The target is the DNA repair protein RadC.

Target sequence: MSVSYEKVVEIVRLKQVVCDSTLEIQKITSSFGIAQWLMDEIGNETQEVLMLLCLNTKNEVNSLSVVHRGTINQSIAHPRDIFQRAILSNATRICIAHNHPSGNPQPSEADKLFTERIKEAGDLLGISLLDHLVVTSNRYYSFRENGGL

Starting minibinder sequence: SNPLVVAIPEMRREARGKFAKKLFAILADLNEDFLREEEAAGNPSEEMKRQARALAANLLAIFRRRTRKYREEHGPEAFRDDDDQ

Backbone model:
Amino acid sequence: MSVSYEKVVEIVRLKQVVCDSTLEIQKITSSFGIAQWLMDEIGNETQEVLMLLCLNTKNEVNSLSVVHRGTINQSIAHPRDIFQRAILSNATRICIAHNHPSGNPQPSEADKLFTERIKEAGDLLGISLLDHLVVTSNRYYSFRENGGL
Amino acid sequence: SNPLVVAIPEMRREARGKFAKKLFAILADLNEDFLREEEAAGNPSEEMKRQARALAANLLAIFRRRTRKYREEHGPEAFRDDDDQ
């Protein structure tokens, strides 16, 4: 990963192309709206995919990136990867999302602990975690809707 | 000189109290991760150099904004290093 910024820029550039063809940049005002897009984008993935959405002060998405592919865990690397991207994007608010290939959108204990860690770091940095969405092909769970955020 | 290297001592000098020291540790860690990636690249591209300047400026701005807000909310207690938050 000696050129991880170049990889992030390429990922953002590729997502911007996808966003121009599949997702309009909109104010995130509800978990349902973005969850529908996420179900289509990653809900059918055969492994877990962690995505980061960085938002400006108007709640407009200004970048999308895949942070990780494979089992999501509580490693300190995921919070660093998330906030490094958020800081470079000059984001004040973020949303994270991942899929469950099992078809069950209920968060695991690891998902809950991960969410808590991102919330705590975000509160310290002033980069608010607005929501964490767990999606499948046709269902979602929102931490915000369920009182976890 | 590398702006990420310059940003660390500025934040360290201003990191007074438990909150500011905790914030500094996180920001310094993010800064160090980027420095390691630059060193691994050997000869950083012009884009990597621009990103380093942007990151350094953003880290310092976050540090100063968050510590200022915390100090305004907590007054003199913001400068204590113990469980006096």

All structures and outcomes here are computed predictions, not experimental measurements.

## Step 1: R36G

We begin with R36G, which removes a helix 2 arginine lying close to the target's positively charged R80. Predicted binding is greatly diminished, and the binder has no reliable pose. Easing a charge repulsion ought to help, so the contacts don't explain this.

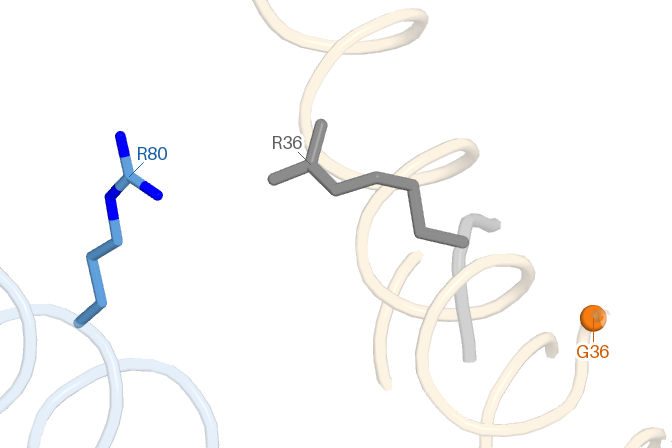
R36G overlaid on the parent's pose near target R80, with the old side chain in gray, the new residue in orange and the target in blue. Only one of the repeated predictions is pictured each time, with dashes for its possible hydrogen bonds; some don't hold up in repeat predictions, and the text doesn't count them.

## Step 2: R36E

R36E gives the same binder position a charge opposite to target R80. If tested, it should come out far behind the parent, our best design so far. A salt bridge seems plausible, but no convincing complex emerges.

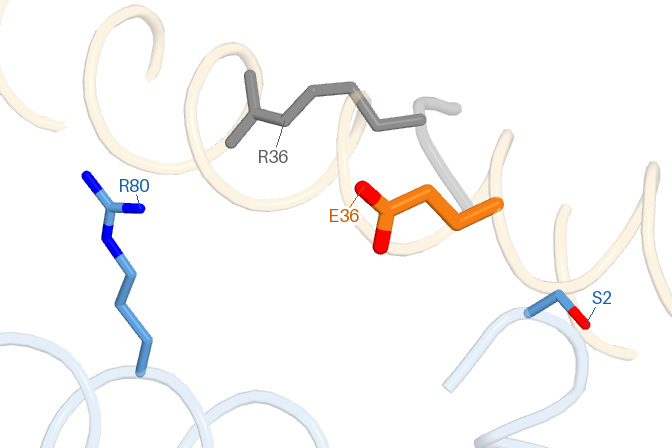
R36E overlaid on the parent's pose, with target S2 and R80.

## Step 3: R66Y

On the binder's helix 3, R66 hydrogen-bonds to the backbone of target D123 and L124 and rests against L125 and G126. R66Y is predicted to render the binder far less potent. Its placement becomes uncertain, probably because tyrosine cannot reproduce arginine's spread of hydrogen bond donors.

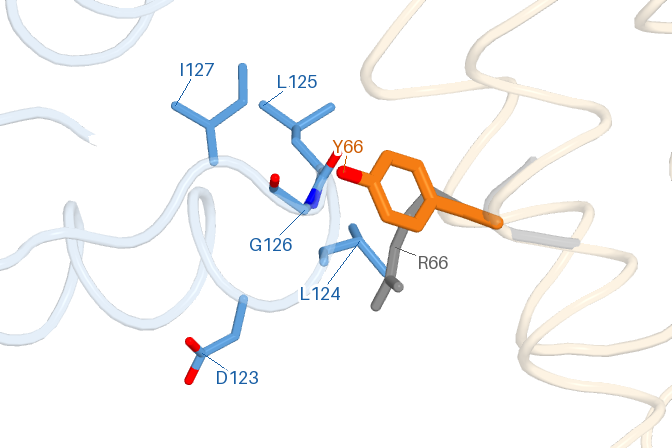
R66Y on the parent's pose, beside target residues D123 to I127.

## Step 4: L30S, I62F and R66H

Binder L30 touches target R80 and Q84, I62 meets target I87 and L125, and R66 holds the target's backbone. With L30S, I62F and R66H, the binder is expected to grip far worse. It finds no settled position. Lost packing, crowding or lost hydrogen bonds could each contribute.

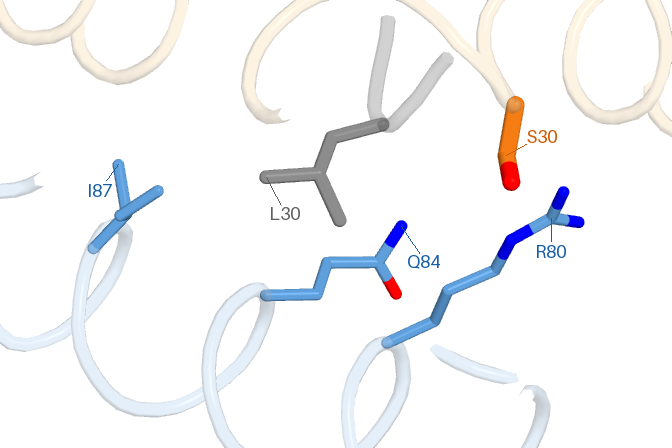
L30S on the parent's pose, with target R80, Q84 and I87.

## Step 5: D29E

Binder D29 only grazes target R80. Grafting D29E onto the parent leaves its predicted grip essentially unchanged. The longer glutamate lies against R80 and forms a salt bridge, whose benefit may be offset by the cost of shedding water. The parent keeps D29.

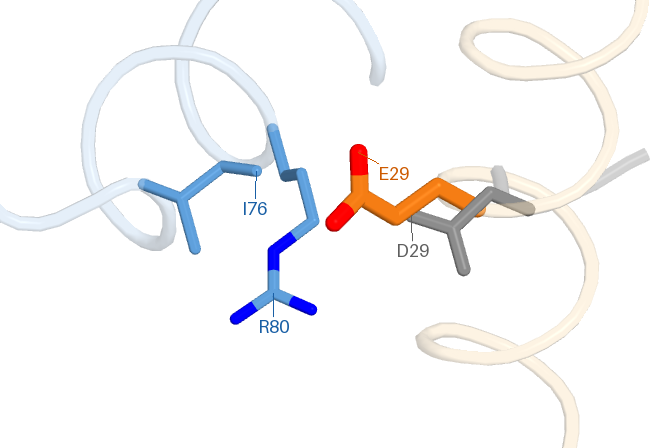
D29E with target I76 and R80.

## Step 6: L23R

Next is L23R, at a binder leucine that brushes target L124 and L125. Modelled binding is sharply diminished, with no dependable pose. A charge is probably unwelcome beside these greasy side chains, however light the original contact.

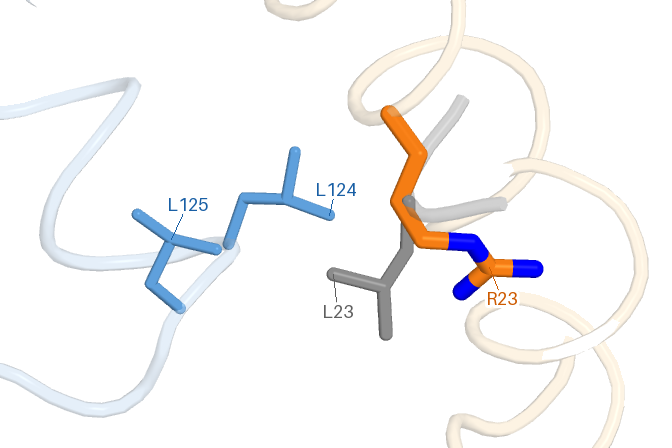
L23R with target L124 and L125.

## Step 7: F19Y

F19Y adds a hydroxyl to a binder ring that leans on target L124. In a test, it is expected to fall far behind the parent. The tyrosine keeps that contact and hydrogen-bonds to L124's backbone, but the binder shifts and its L59 leaves target I87. Satisfying the hydroxyl may compromise the wider fit.

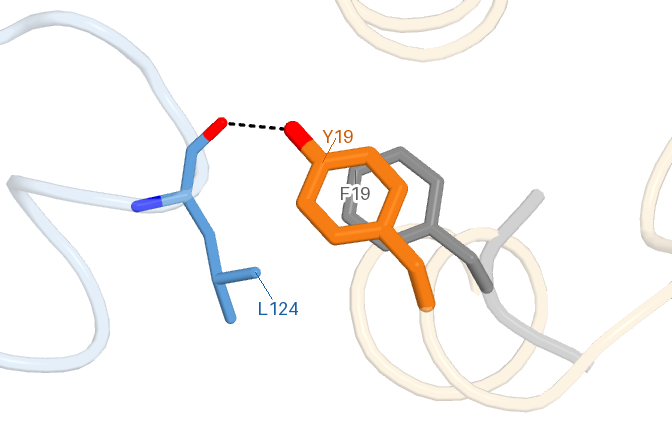
F19Y with target L124.

## Step 8: R36V

R36V swaps the binder arginine near target R80 for a small hydrophobic residue. It renders the binder far less potent in the prediction, with no clear docking position. Glycine, glutamate and valine all fare badly here, suggesting that arginine supplies something the contacts don't show, perhaps helix stability.

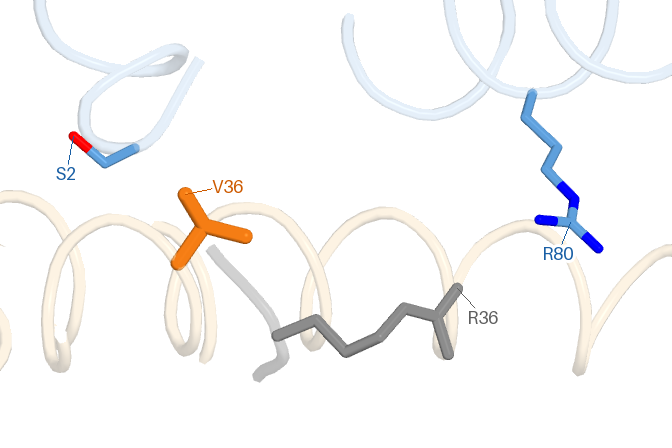
R36V on the parent's pose, with target S2 and R80.

## Step 9: L30I

Binder L30 sits against target R80 and Q84. With L30I, the binder is predicted to grip far better, and this variant becomes the parent.

Isoleucine keeps those contacts and adds target F83. Binder L23 now packs against target L125, and binder I26 against A121 and L125, although binder L59 loses its packing with target I87. Branching closer to the backbone seems to seat helix 2 more snugly on the hydrophobic surface.

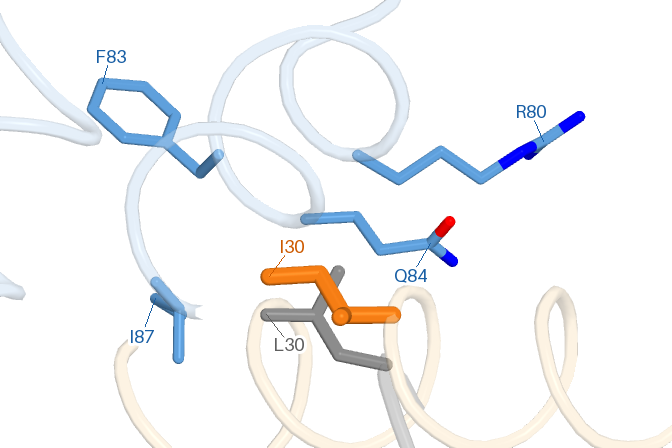
L30I with target R80, F83, Q84 and I87.

## Step 10: N58W

Binder N58 touches target I87 and hydrogen-bonds to its backbone. Grafting N58W onto the parent greatly loosens its computed grip, leaving no trustworthy pose. Tryptophan is probably too bulky to preserve this close polar contact.

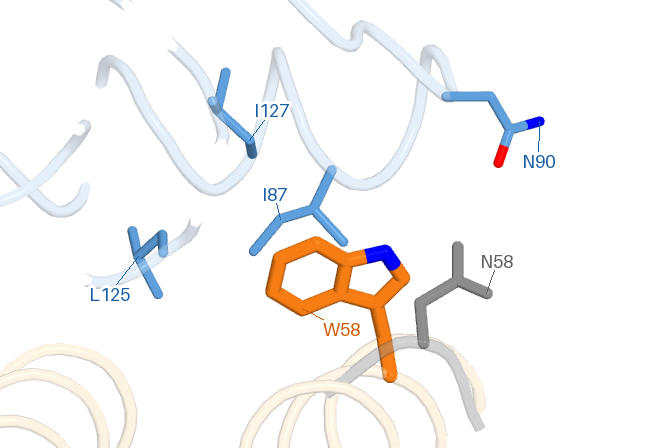
N58W with target I87, N90, L125 and I127.

## Step 11: D29P, D33L and R66G

Here D29P, D33L and R66G are examined together. Binder D29 touches target R80, while D33 salt-bridges to R80, hydrogen-bonds to target Q84 and lies near target D81. Binder R66 holds the target's backbone.

Predicted binding drops steeply, and no well-defined complex remains. Polar contacts are removed, and proline and glycine both tend to destabilize helices, so no single mutation can be blamed.

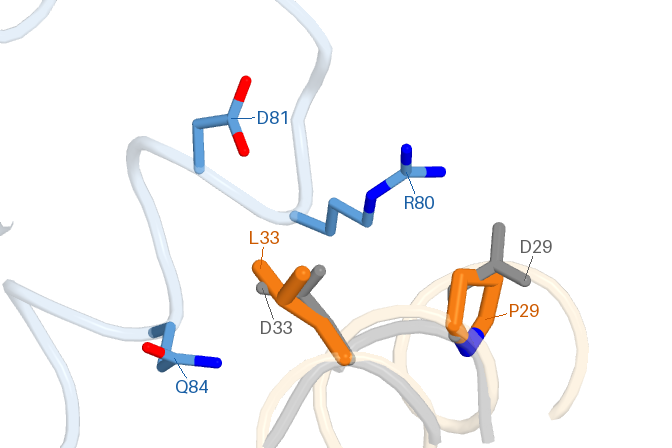
D33L and D29P on the parent's pose, with target R80, D81 and Q84.

## Step 12: E37R

E37R reverses the charge of a binder residue that scarcely reaches target Q84. If tested, it should come out ahead of the parent, and it is carried forward. The arginine hydrogen-bonds to Q84, as the backbone of binder I30 now does too. Either these bonds or the removal of glutamate could explain the gain.

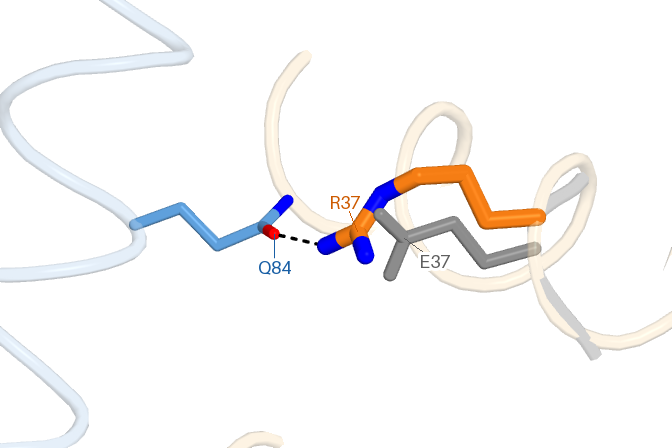
E37R with target Q84.

## Step 13: I26F, A54I and L59S

In the parent, I26 touches target A121 and L125, A54 skims target L88, and L59 is back against target I87. With I26F, A54I and L59S, the binder is expected to grip better, and all three are kept.

F26 spreads across target P79, F83, A121, L124 and L125, I54 packs against target L88, and S59 hardly reaches I87. Binder I30 picks up target I87 and binder L55 picks up target Q84, while binder D29 loses its packing with target R80 and binder N58 a hydrogen bond to target N90. Fuller hydrophobic coverage likely helps, though the mutations' contributions can't be separated.

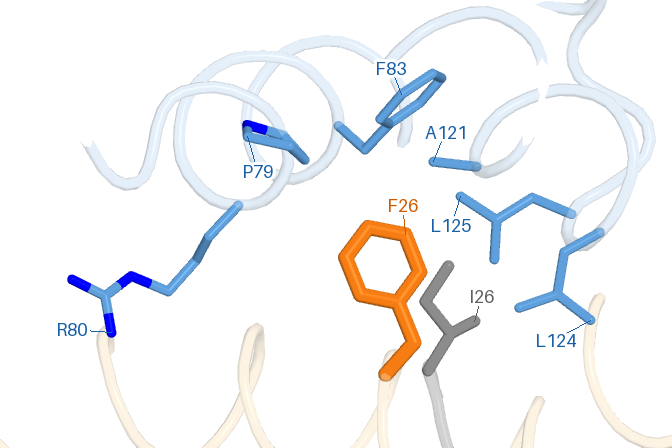
I26F with target P79, R80, F83, A121, L124 and L125.

## Step 14: I62A

I62A trims a binder side chain lying against target I87 and L125. It is predicted to leave the binder about as potent as before, and is not kept. Alanine makes no lasting target contact, and binder R66 slips off target G126. The packing at position 62 appears dispensable in this parent.

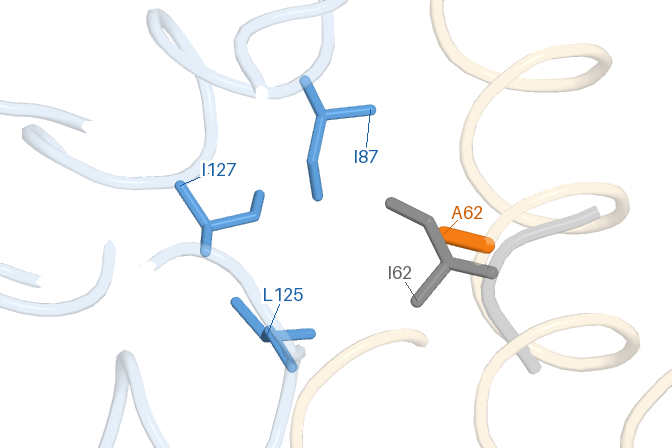
I62A with target I87, L125 and I127.

## Step 15: R37A

Binder R37 hydrogen-bonds to target Q84. Grafting R37A onto the parent leaves its modelled grip about the same, so R37 stays. Alanine has no consistent contact with the target, which hints that step 12 owes more to losing glutamate than to arginine's hydrogen bond.

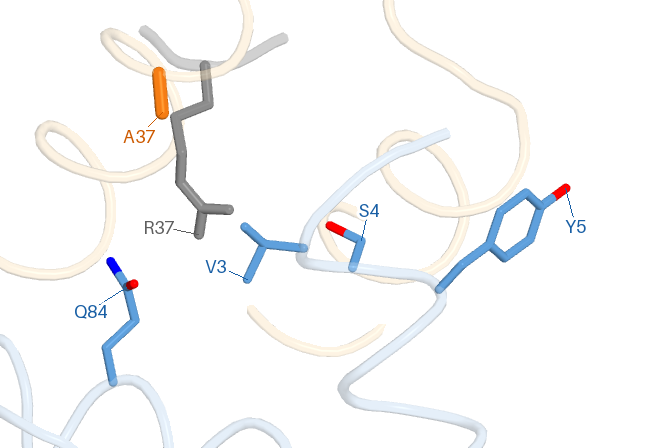
R37A with target V3, S4, Y5 and Q84.

## Step 16: I54L

Now consider I54L, which reshapes a binder side chain resting on target L88. Predicted binding is largely unaffected, and the parent keeps I54. Leucine only just reaches L88, so tight packing here probably matters little.

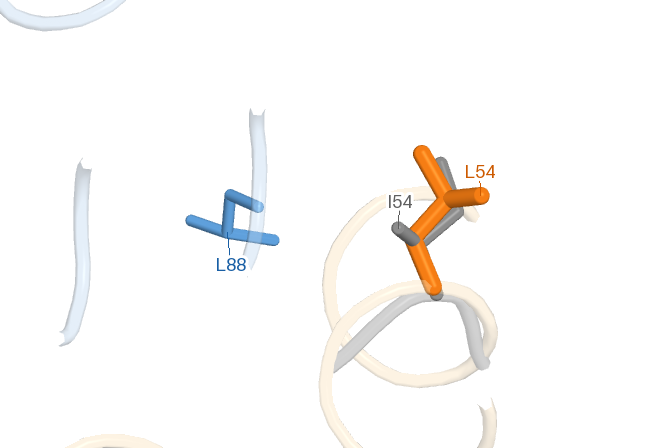
I54L with target L88.

## Step 17: L27E

L27E replaces a binder leucine that sits against target L125. If tested, it should trail far behind the parent. The binder can no longer be placed reliably, likely because burying a carboxylate against leucine is costly.

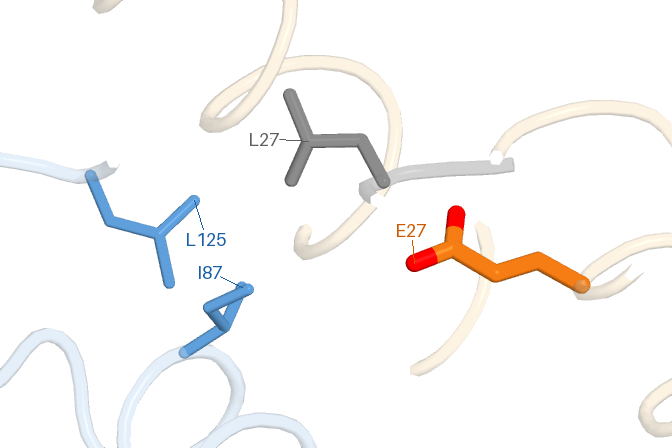
L27E on the parent's pose, with target I87 and L125.

## What RadC wants from a binder

The best design comes from step 13 and carries I26F, L30I, E37R, A54I and L59S. Its interface is confidently modelled, and it is predicted to bind far better than the start.

Final sequence: SNPLVVAIPEMRREARGKFAKKLFAFLADINEDFLRREEAAGNPSEEMKRQARILAANSLAIFRRRTRKYREEHGPEAFRDDDDQ

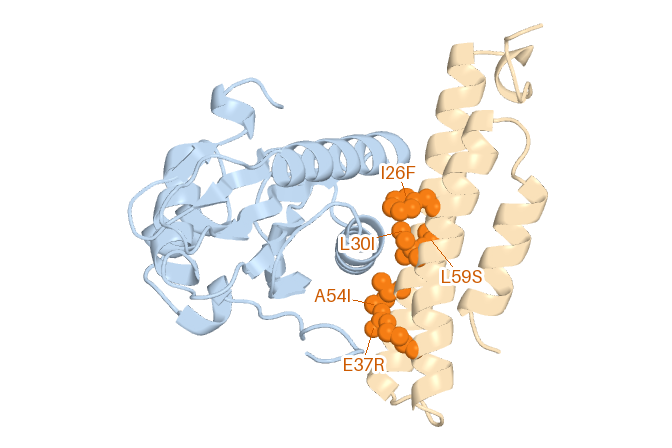
The final complex, with the target in pale blue, the binder in pale orange and side chains that differ from the start as orange spheres.

The predictions favor a hydrophobic face on binder helix 2 covering target F83, I87, A121, L124 and L125. Isoleucine at position 30 has the clearest support, alongside F19, L23 and L27. F26 fits broadly, though it is never tried alone. From helix 3, binder L55 adds packing against target I87 and L88.

Around this core, the favored designs keep their polar contacts: binder R66 and N58 bond to the target's backbone, and binder D33 pairs with target R80. They also keep R36, despite its like-charged neighbor. The binder has more latitude elsewhere, tolerating glutamate at 29, alanine at 37 or 62, and leucine at 54.

The predictions argue against arginine at binder position 23, glutamate at 27 or 37, a ring hydroxyl at 19, and bulky aromatics at 58 or 66. Overall, they favor a snug, uncharged core with its polar rim intact.